Engineer: The target is a bacterial transcriptional regulator, possibly just one domain of it: MDAVLIAKERTSLSEDAFYEIVVWQVPSPVPGSGHRFKYRLALVVRGECVLRYDNERGKGDHRHIGEREEPFAFTTLEALLTAFERDMERMLA

The starting minibinder is: NLEGLSKEEKQKVRRKEAFKVFKLAFKEIYEMAEEWGVSEDEEAKMLAEGLKLLSQLLRAGVPGEEALRKMKEKIEANYKAAQQ

Structure prediction before any mutation:
């Protein structure tokens, strides 16, 4: 089967902040993850990516908050979006 | 009601609501997929089609509740057509 683009969104939050969401379903489990969703969720503030959730490049499900990188326990895309939204709200507060 | 808010505050509220609508679309599509017992691959296609339509409607200014309703109707119509 072919990869399916599930979502690709970029939304401006303010004049100097936006988020971007890209989610694919891929034919085989993403390396390092136990599931078939390949994703990148990013918050960019003043030209810098200050928050990112991704599972690309074989690193498994993880998130970057500033310089900190840590594993993220993936369950559903809804939970992923909720976690990302929560972190965004904290970063923009 | 947004009438007492600054332009910046109104924009923030609208953008937070758009993200909420986007998240709610995932939930509703998953519920339909579970109800119908579709495959994981068909679920992904439902998400792709539904979220694309939702985004188009929101960018066209359709209110979030209406955009979600139209998205669900399209997904249901596609499902019923595929059952033929």
């Amino acid at each position: 089967m072919d990869a399916v683009l599930i979502a690709k969104e970029r939304t401006s939050l303010s004049e100097d902040a936006f988020y971007e969401i890209v989610v694919w379903q891929v034919p085989s489990p993403v390396p390092g993850s136990g599931h078939r969703f390949k994703y990148r969720l990013a918050l960019v503030v003043r030209g810098e990516c200050v928050l990112r959730y991704d599972n690309e490049r074989g690193k498994g499900d993880h998130r970057h908050i500033g310089e900190r990188e840590e594993p993220f326990a993936f369950t559903t895309l809804e939970a992923l979006l909720t976690a990302f939204e929560r972190d965004m709200e904290r970063m923009l507060a | 009601n947004l009438e007492g808010l600054s332009k910046e505050e109104k924009q923030k509220v609208r953008r937070k609501e758009a993200f909420k609508v986007f998240k709610l679309a995932f939930k509703e599509i998953y519920e339909m997929a579970e109800e119908w017992g579709v495959s994981e691959d068909e679920e992904a296609k439902m998400l792709a089609e539904g979220l694309k339509l939702l985004s188009q409607l929101l960018r066209a200014g359709v209110p979030g509740e209406e955009a979600l309703r139209k998205m669900k109707e399209k997904i249901e119509a596609n499902y019923k057509a595929a059952q033929q």

Analyst: All structures and all shifts in binding discussed here are computed, and no measurement has confirmed them.

Engineer: The first trial is F19H, in the binder's first helix. What happens?

Analyst: Predicted affinity decreases sharply. The binder's Phe19 lies against the target's Tyr19, Ile21, Leu81, Phe84, Glu85 and Met88. Histidine keeps only Glu85, to which it forms a hydrogen bond, and other binder residues lose their packing too. A smaller, polar ring probably cannot cover this largely hydrophobic patch.

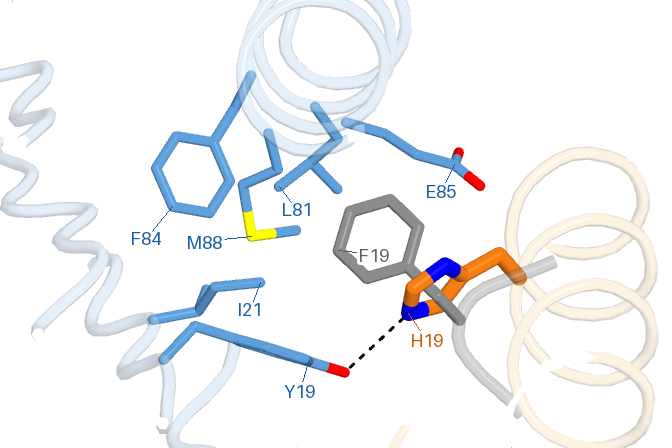
F19H with the target's Tyr19, Ile21, Leu81, Phe84, Glu85 and Met88 in blue, the old side chain in gray and the new one in orange. Throughout, dashed lines are the polar contacts of just the one model drawn; the text goes by what most predictions agree on, which may be fewer bonds.

Engineer: What about E40I, in the second helix?

Analyst: It ranks worse than the template, our best design so far, which is still the starting sequence. Isoleucine keeps the backbone hydrogen bond to the target's Gln25 but cannot form glutamate's salt bridge with the target's Arg36. The missing charge is the likely cost.

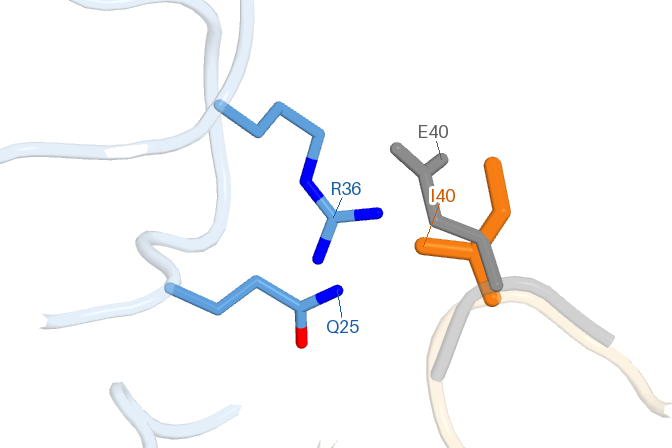
E40I beside the target's Gln25 and Arg36.

Engineer: And A48T, further along that helix?

Analyst: That is expected to reduce affinity greatly. Ala48 only grazes the target's strand at Val4, Leu5 and Ile6. With threonine, the binder has no reliably predicted placement, so I can only suggest that a branched side chain lacks room there.

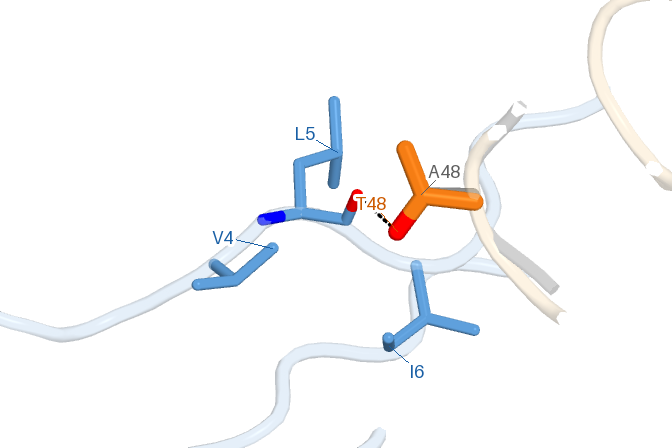
Position 48, with A48T, near the target's Val4, Leu5 and Ile6.

Engineer: How does F22I fare in the first helix?

Analyst: It ranks about level with the template and is not kept. Isoleucine rests against the target's Glu9 as phenylalanine does, although the binder's Glu40 loses its backbone hydrogen bond. An aromatic ring seems dispensable here.

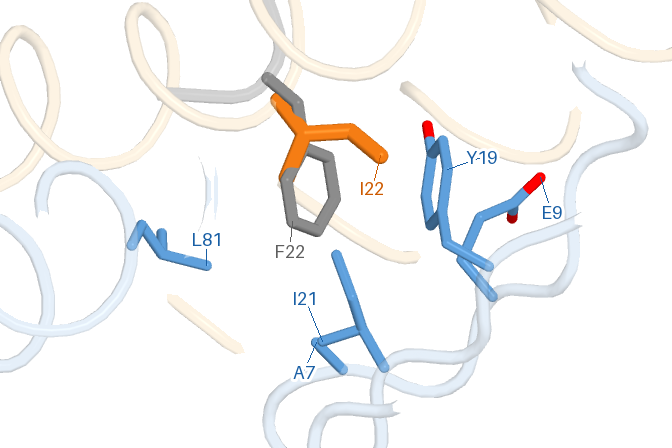
F22I among the target's Ala7, Glu9, Tyr19, Ile21 and Leu81.

Engineer: One helical turn on, what does F26Q do?

Analyst: It brings a large decrease in predicted affinity. Phe26 sits against the target's Ile6, Leu77 and Leu81, while the glutamine variant yields no trustworthy arrangement of the complex. A polar amide is plausibly a poor partner for these greasy side chains.

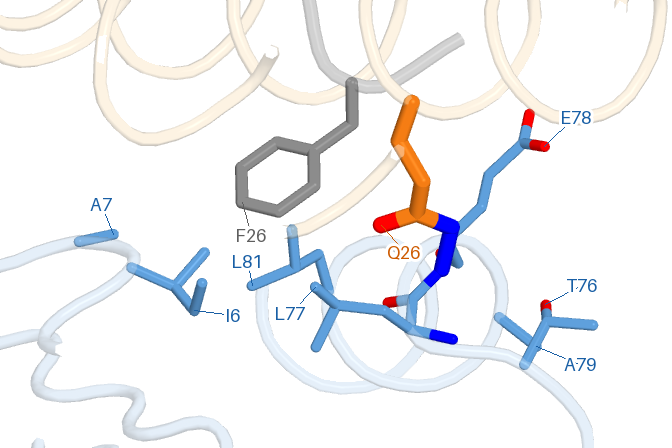
F26Q with the target's Ile6, Leu77, Glu78 and Leu81.

Engineer: Next is R15K, earlier in the same helix.

Analyst: Predicted affinity increases, and the template now carries Lys15. Arginine leans on the target's Leu13, whereas lysine settles against the target's Ser12 and hydrogen-bonds to its backbone. Both are positive, so the gain may come from how the slimmer tip fits the strand.

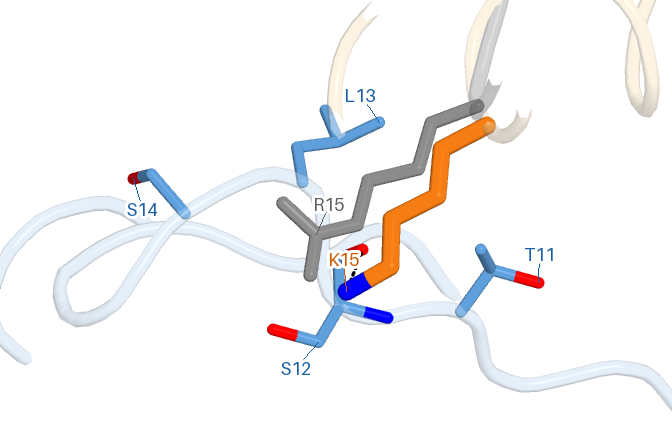
R15K along the target's Thr11, Ser12, Leu13 and Ser14.

Engineer: Back at position 19, how does F19M compare?

Analyst: It ranks far worse. Methionine retains most of phenylalanine's partners but misses the target's Met88. The binder's Phe22 also loses the target's Ile21, and its Lys23 loses a hydrogen bond to the target's Thr82. Taken with histidine, this suggests the site wants a broad, rigid, nonpolar ring.

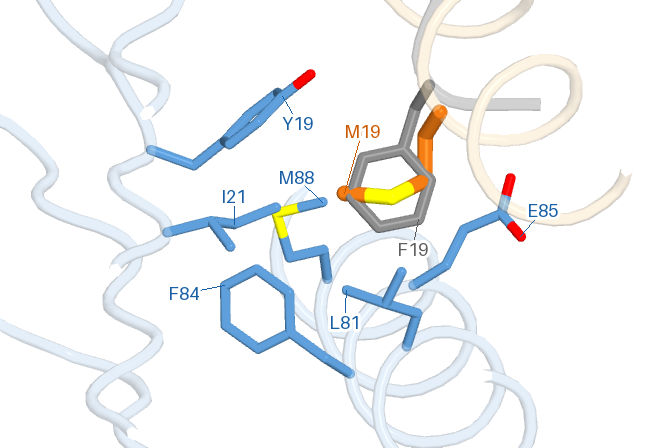
F19M facing the target's Tyr19, Ile21, Leu81, Phe84, Glu85 and Met88.

Engineer: What if K20R and K23A in the first helix come together with L53F in the second?

Analyst: The combination is expected to reduce affinity substantially. Arg20 forms salt bridges with the target's Glu85 and Glu89, which Lys20 only brushes. Ala23 still touches the target's Leu81 but gives up lysine's hydrogen bond to Thr82 and salt bridge with Glu85. Position 53 has no lasting target contact either way. Losing Lys23 may outweigh the new bridges, but the replacements cannot be separated.

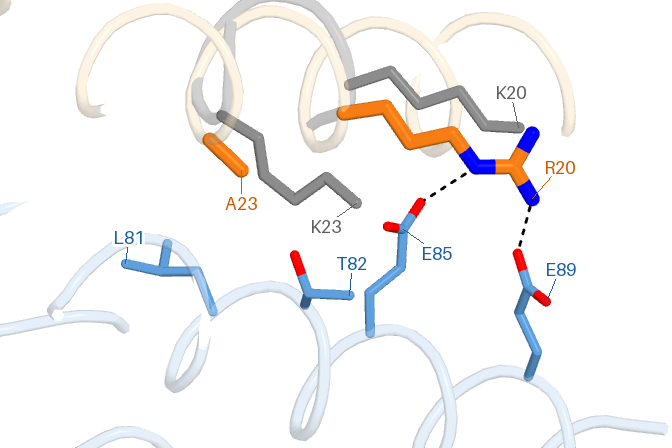
K20R and K23A opposite the target's Leu81, Thr82, Glu85 and Glu89.

Engineer: How about S55D, in the second helix?

Analyst: Predicted affinity decreases steeply. Ser55 hydrogen-bonds to the target's Glu9, and aspartate puts a negative charge beside that carboxylate instead. Repulsion is the likely cause, and the binder's Phe22 loses touch with Glu9 as well.

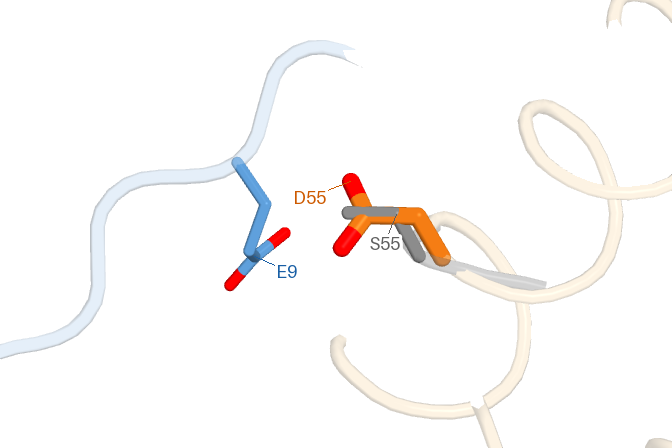
S55D next to the target's Glu9.

Engineer: What comes of F22L, L47P and L51I together, spanning both helices?

Analyst: That design ranks far below the template. Here Phe22 reaches the target's Ala7, Glu9, Ile21 and Leu81, but leucine keeps only Leu81. Pro47 still meets the target's Ile6, while Ile51 all but loses it, and hydrogen bonds to the target's Glu9, Gln25 and Thr82 disappear. Proline may distort the second helix, though no single replacement can be blamed.

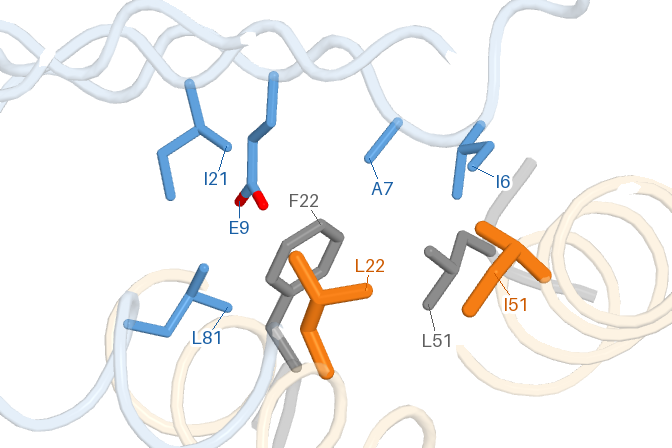
F22L and L51I with the target's Ile6, Ala7, Glu9, Ile21 and Leu81.

Engineer: And K23R alone, in the first helix?

Analyst: Predicted affinity is essentially unchanged, so Lys23 stays. Arginine preserves the salt bridge with the target's Glu85 and the contact with its Leu81, and lies against its Thr82 without the hydrogen bond. Either long, positive side chain appears to serve.

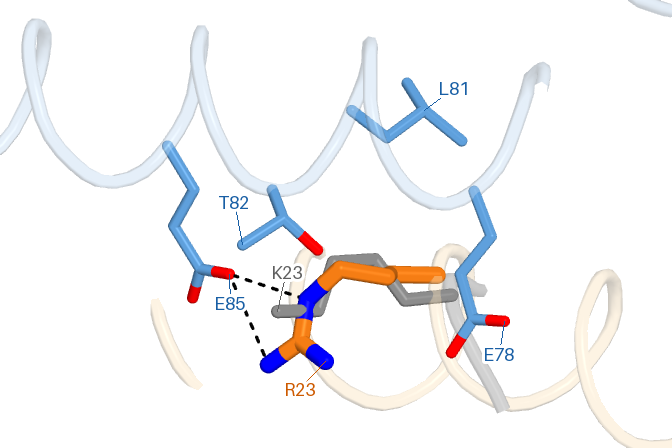
K23R near the target's Glu78, Leu81, Thr82 and Glu85.

Engineer: Now take K15W in the first helix, with A44F and S55A in the second.

Analyst: Predicted affinity decreases by a wide margin. Trp15 abandons the target's Ser12 for its Leu13, Tyr19, Glu85, Met88 and Glu89. At position 44, phenylalanine keeps the target's Gln25 but trades Val4 and Ile6 for Arg36 and Phe37. Ala55 cannot hydrogen-bond to the target's Glu9. The whole binder shifts, perhaps pushed by the added bulk, so the new contacts may come at the expense of fit. Individual effects remain unresolved.

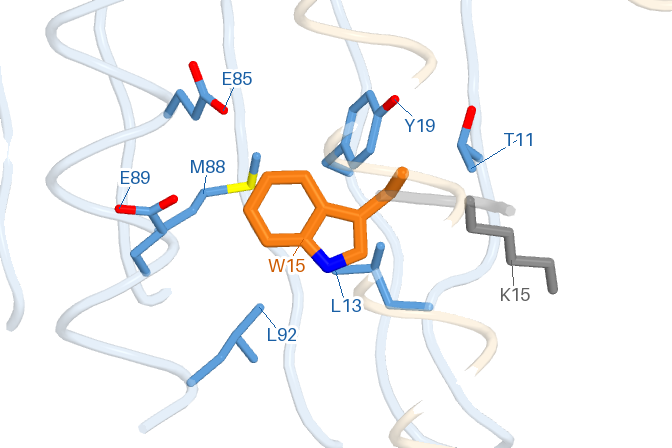
K15W with the target's Leu13, Tyr19, Glu85, Met88 and Glu89.

Engineer: Returning to position 40, what does E40Y give?

Analyst: It is expected to reduce affinity markedly. Tyrosine hydrogen-bonds to the target's Gln25 and lies against its Arg36, but the binder's salt bridges to that arginine vanish, from both position 40 and Asp41. As with isoleucine, a neutral side chain seems a poor substitute for the acid.

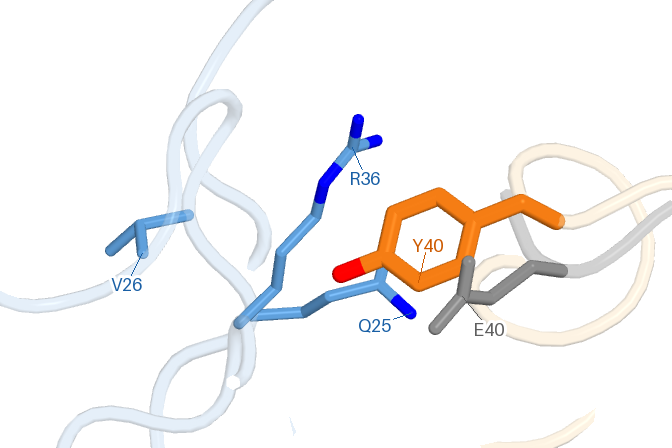
E40Y alongside the target's Gln25, Val26 and Arg36.

Engineer: How does F26V turn out, in the first helix?

Analyst: It ranks better and joins Lys15 in the template. Valine loses the target's Ile6, keeps Leu77 and Leu81, and adds Glu78. The binder's Tyr30 gains a hydrogen bond to the backbone of the target's Leu77, although some contacts elsewhere lapse. A compact side chain may let the helix sit closer here. Given the glutamine result, being nonpolar seems to matter more than being large.

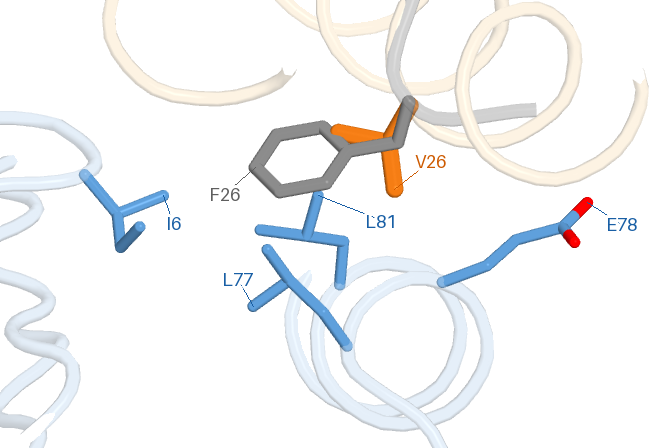
F26V against the target's Ile6, Leu77, Glu78 and Leu81.

Engineer: What about K45H, in the second helix?

Analyst: The ranking hardly moves, and Lys45 is retained. Lysine has no persistent contact with the target, and histidine only skims its Val4. The position probably lies too far out to matter much.

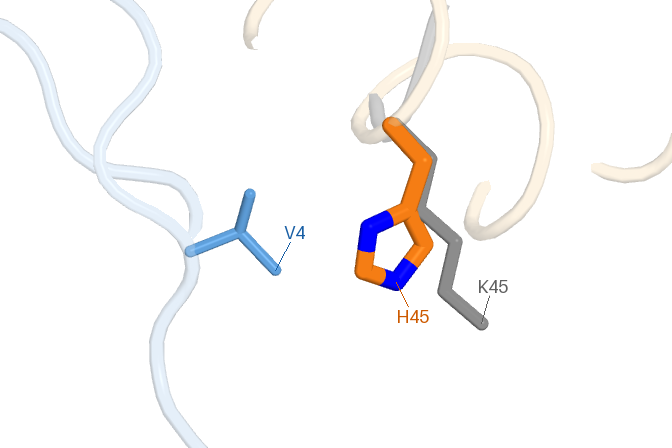
K45H near the target's Val4.

Engineer: And Y30P in the first helix, combined with L53Y and S55K in the second?

Analyst: Together they are expected to enhance affinity, and all three enter the template. Pro30 gives up tyrosine's packing and hydrogen bond with the target's Leu77, and position 53 still has no regular partner. Lys55 replaces serine's hydrogen bond with a salt bridge to the target's Glu9 and also bonds to the backbone of its Lys8. The binder's Phe22, Ala44 and Leu51 gain packing, while its Phe19 loses the target's Phe84 and its Lys20 loses salt bridges. A benefit from Lys55 would fit the aspartate result, but this trial does not isolate it.

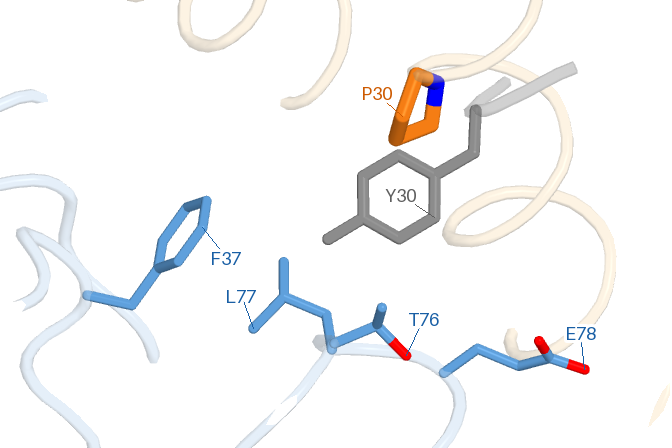
Y30P with the target's Phe37, Thr76, Leu77 and Glu78.

Engineer: Which design is best overall?

Analyst: The one carrying R15K, F26V, Y30P, L53Y and S55K. It ranks far better than the start and has a confidently predicted interface. Its sequence is: NLEGLSKEEKQKVRKKEAFKVFKLAVKEIPEMAEEWGVSEDEEAKMLAEGLKYLKQLLRAGVPGEEALRKMKEKIEANYKAAQQ

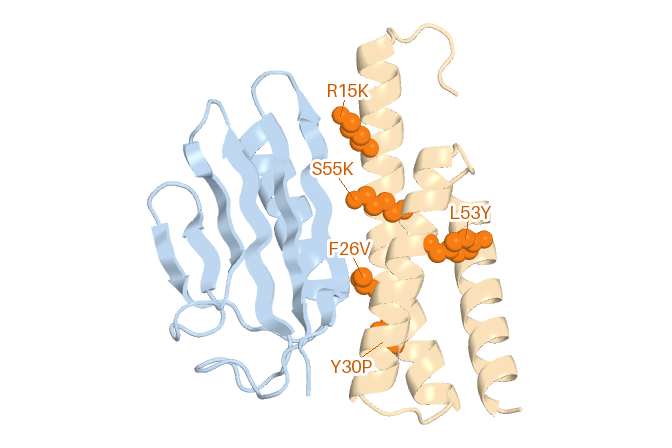
The final complex, with the target in pale blue, the binder in pale orange and the side chains that differ from the start as orange spheres.

Engineer: So what does this target want from a binder?

Analyst: The predictions favor a nonpolar center on the binder's first helix. That means phenylalanine at 19 against the target's Tyr19, Ile21 and Leu81, phenylalanine or isoleucine at 22, and compact valine at 26 against the target's Leu77 and Leu81. On the second helix, the best design keeps Leu47 and Leu51 over the target's Ile6, with small alanines at 44 and 48.

Around that center, they favor matched polar partners: lysine at 15 for the backbone of the target's Ser12, lysine or arginine at 23 for its Glu85, glutamate at 40 with Asp41 for its Arg36, and probably lysine at 55 for its Glu9.

They argue against histidine or methionine at 19, glutamine at 26, neutral replacements at 40, threonine at 48 and an acid at 55. Bulky rings at 15 and 44 and proline at 47 also look risky, though these appear only in combinations.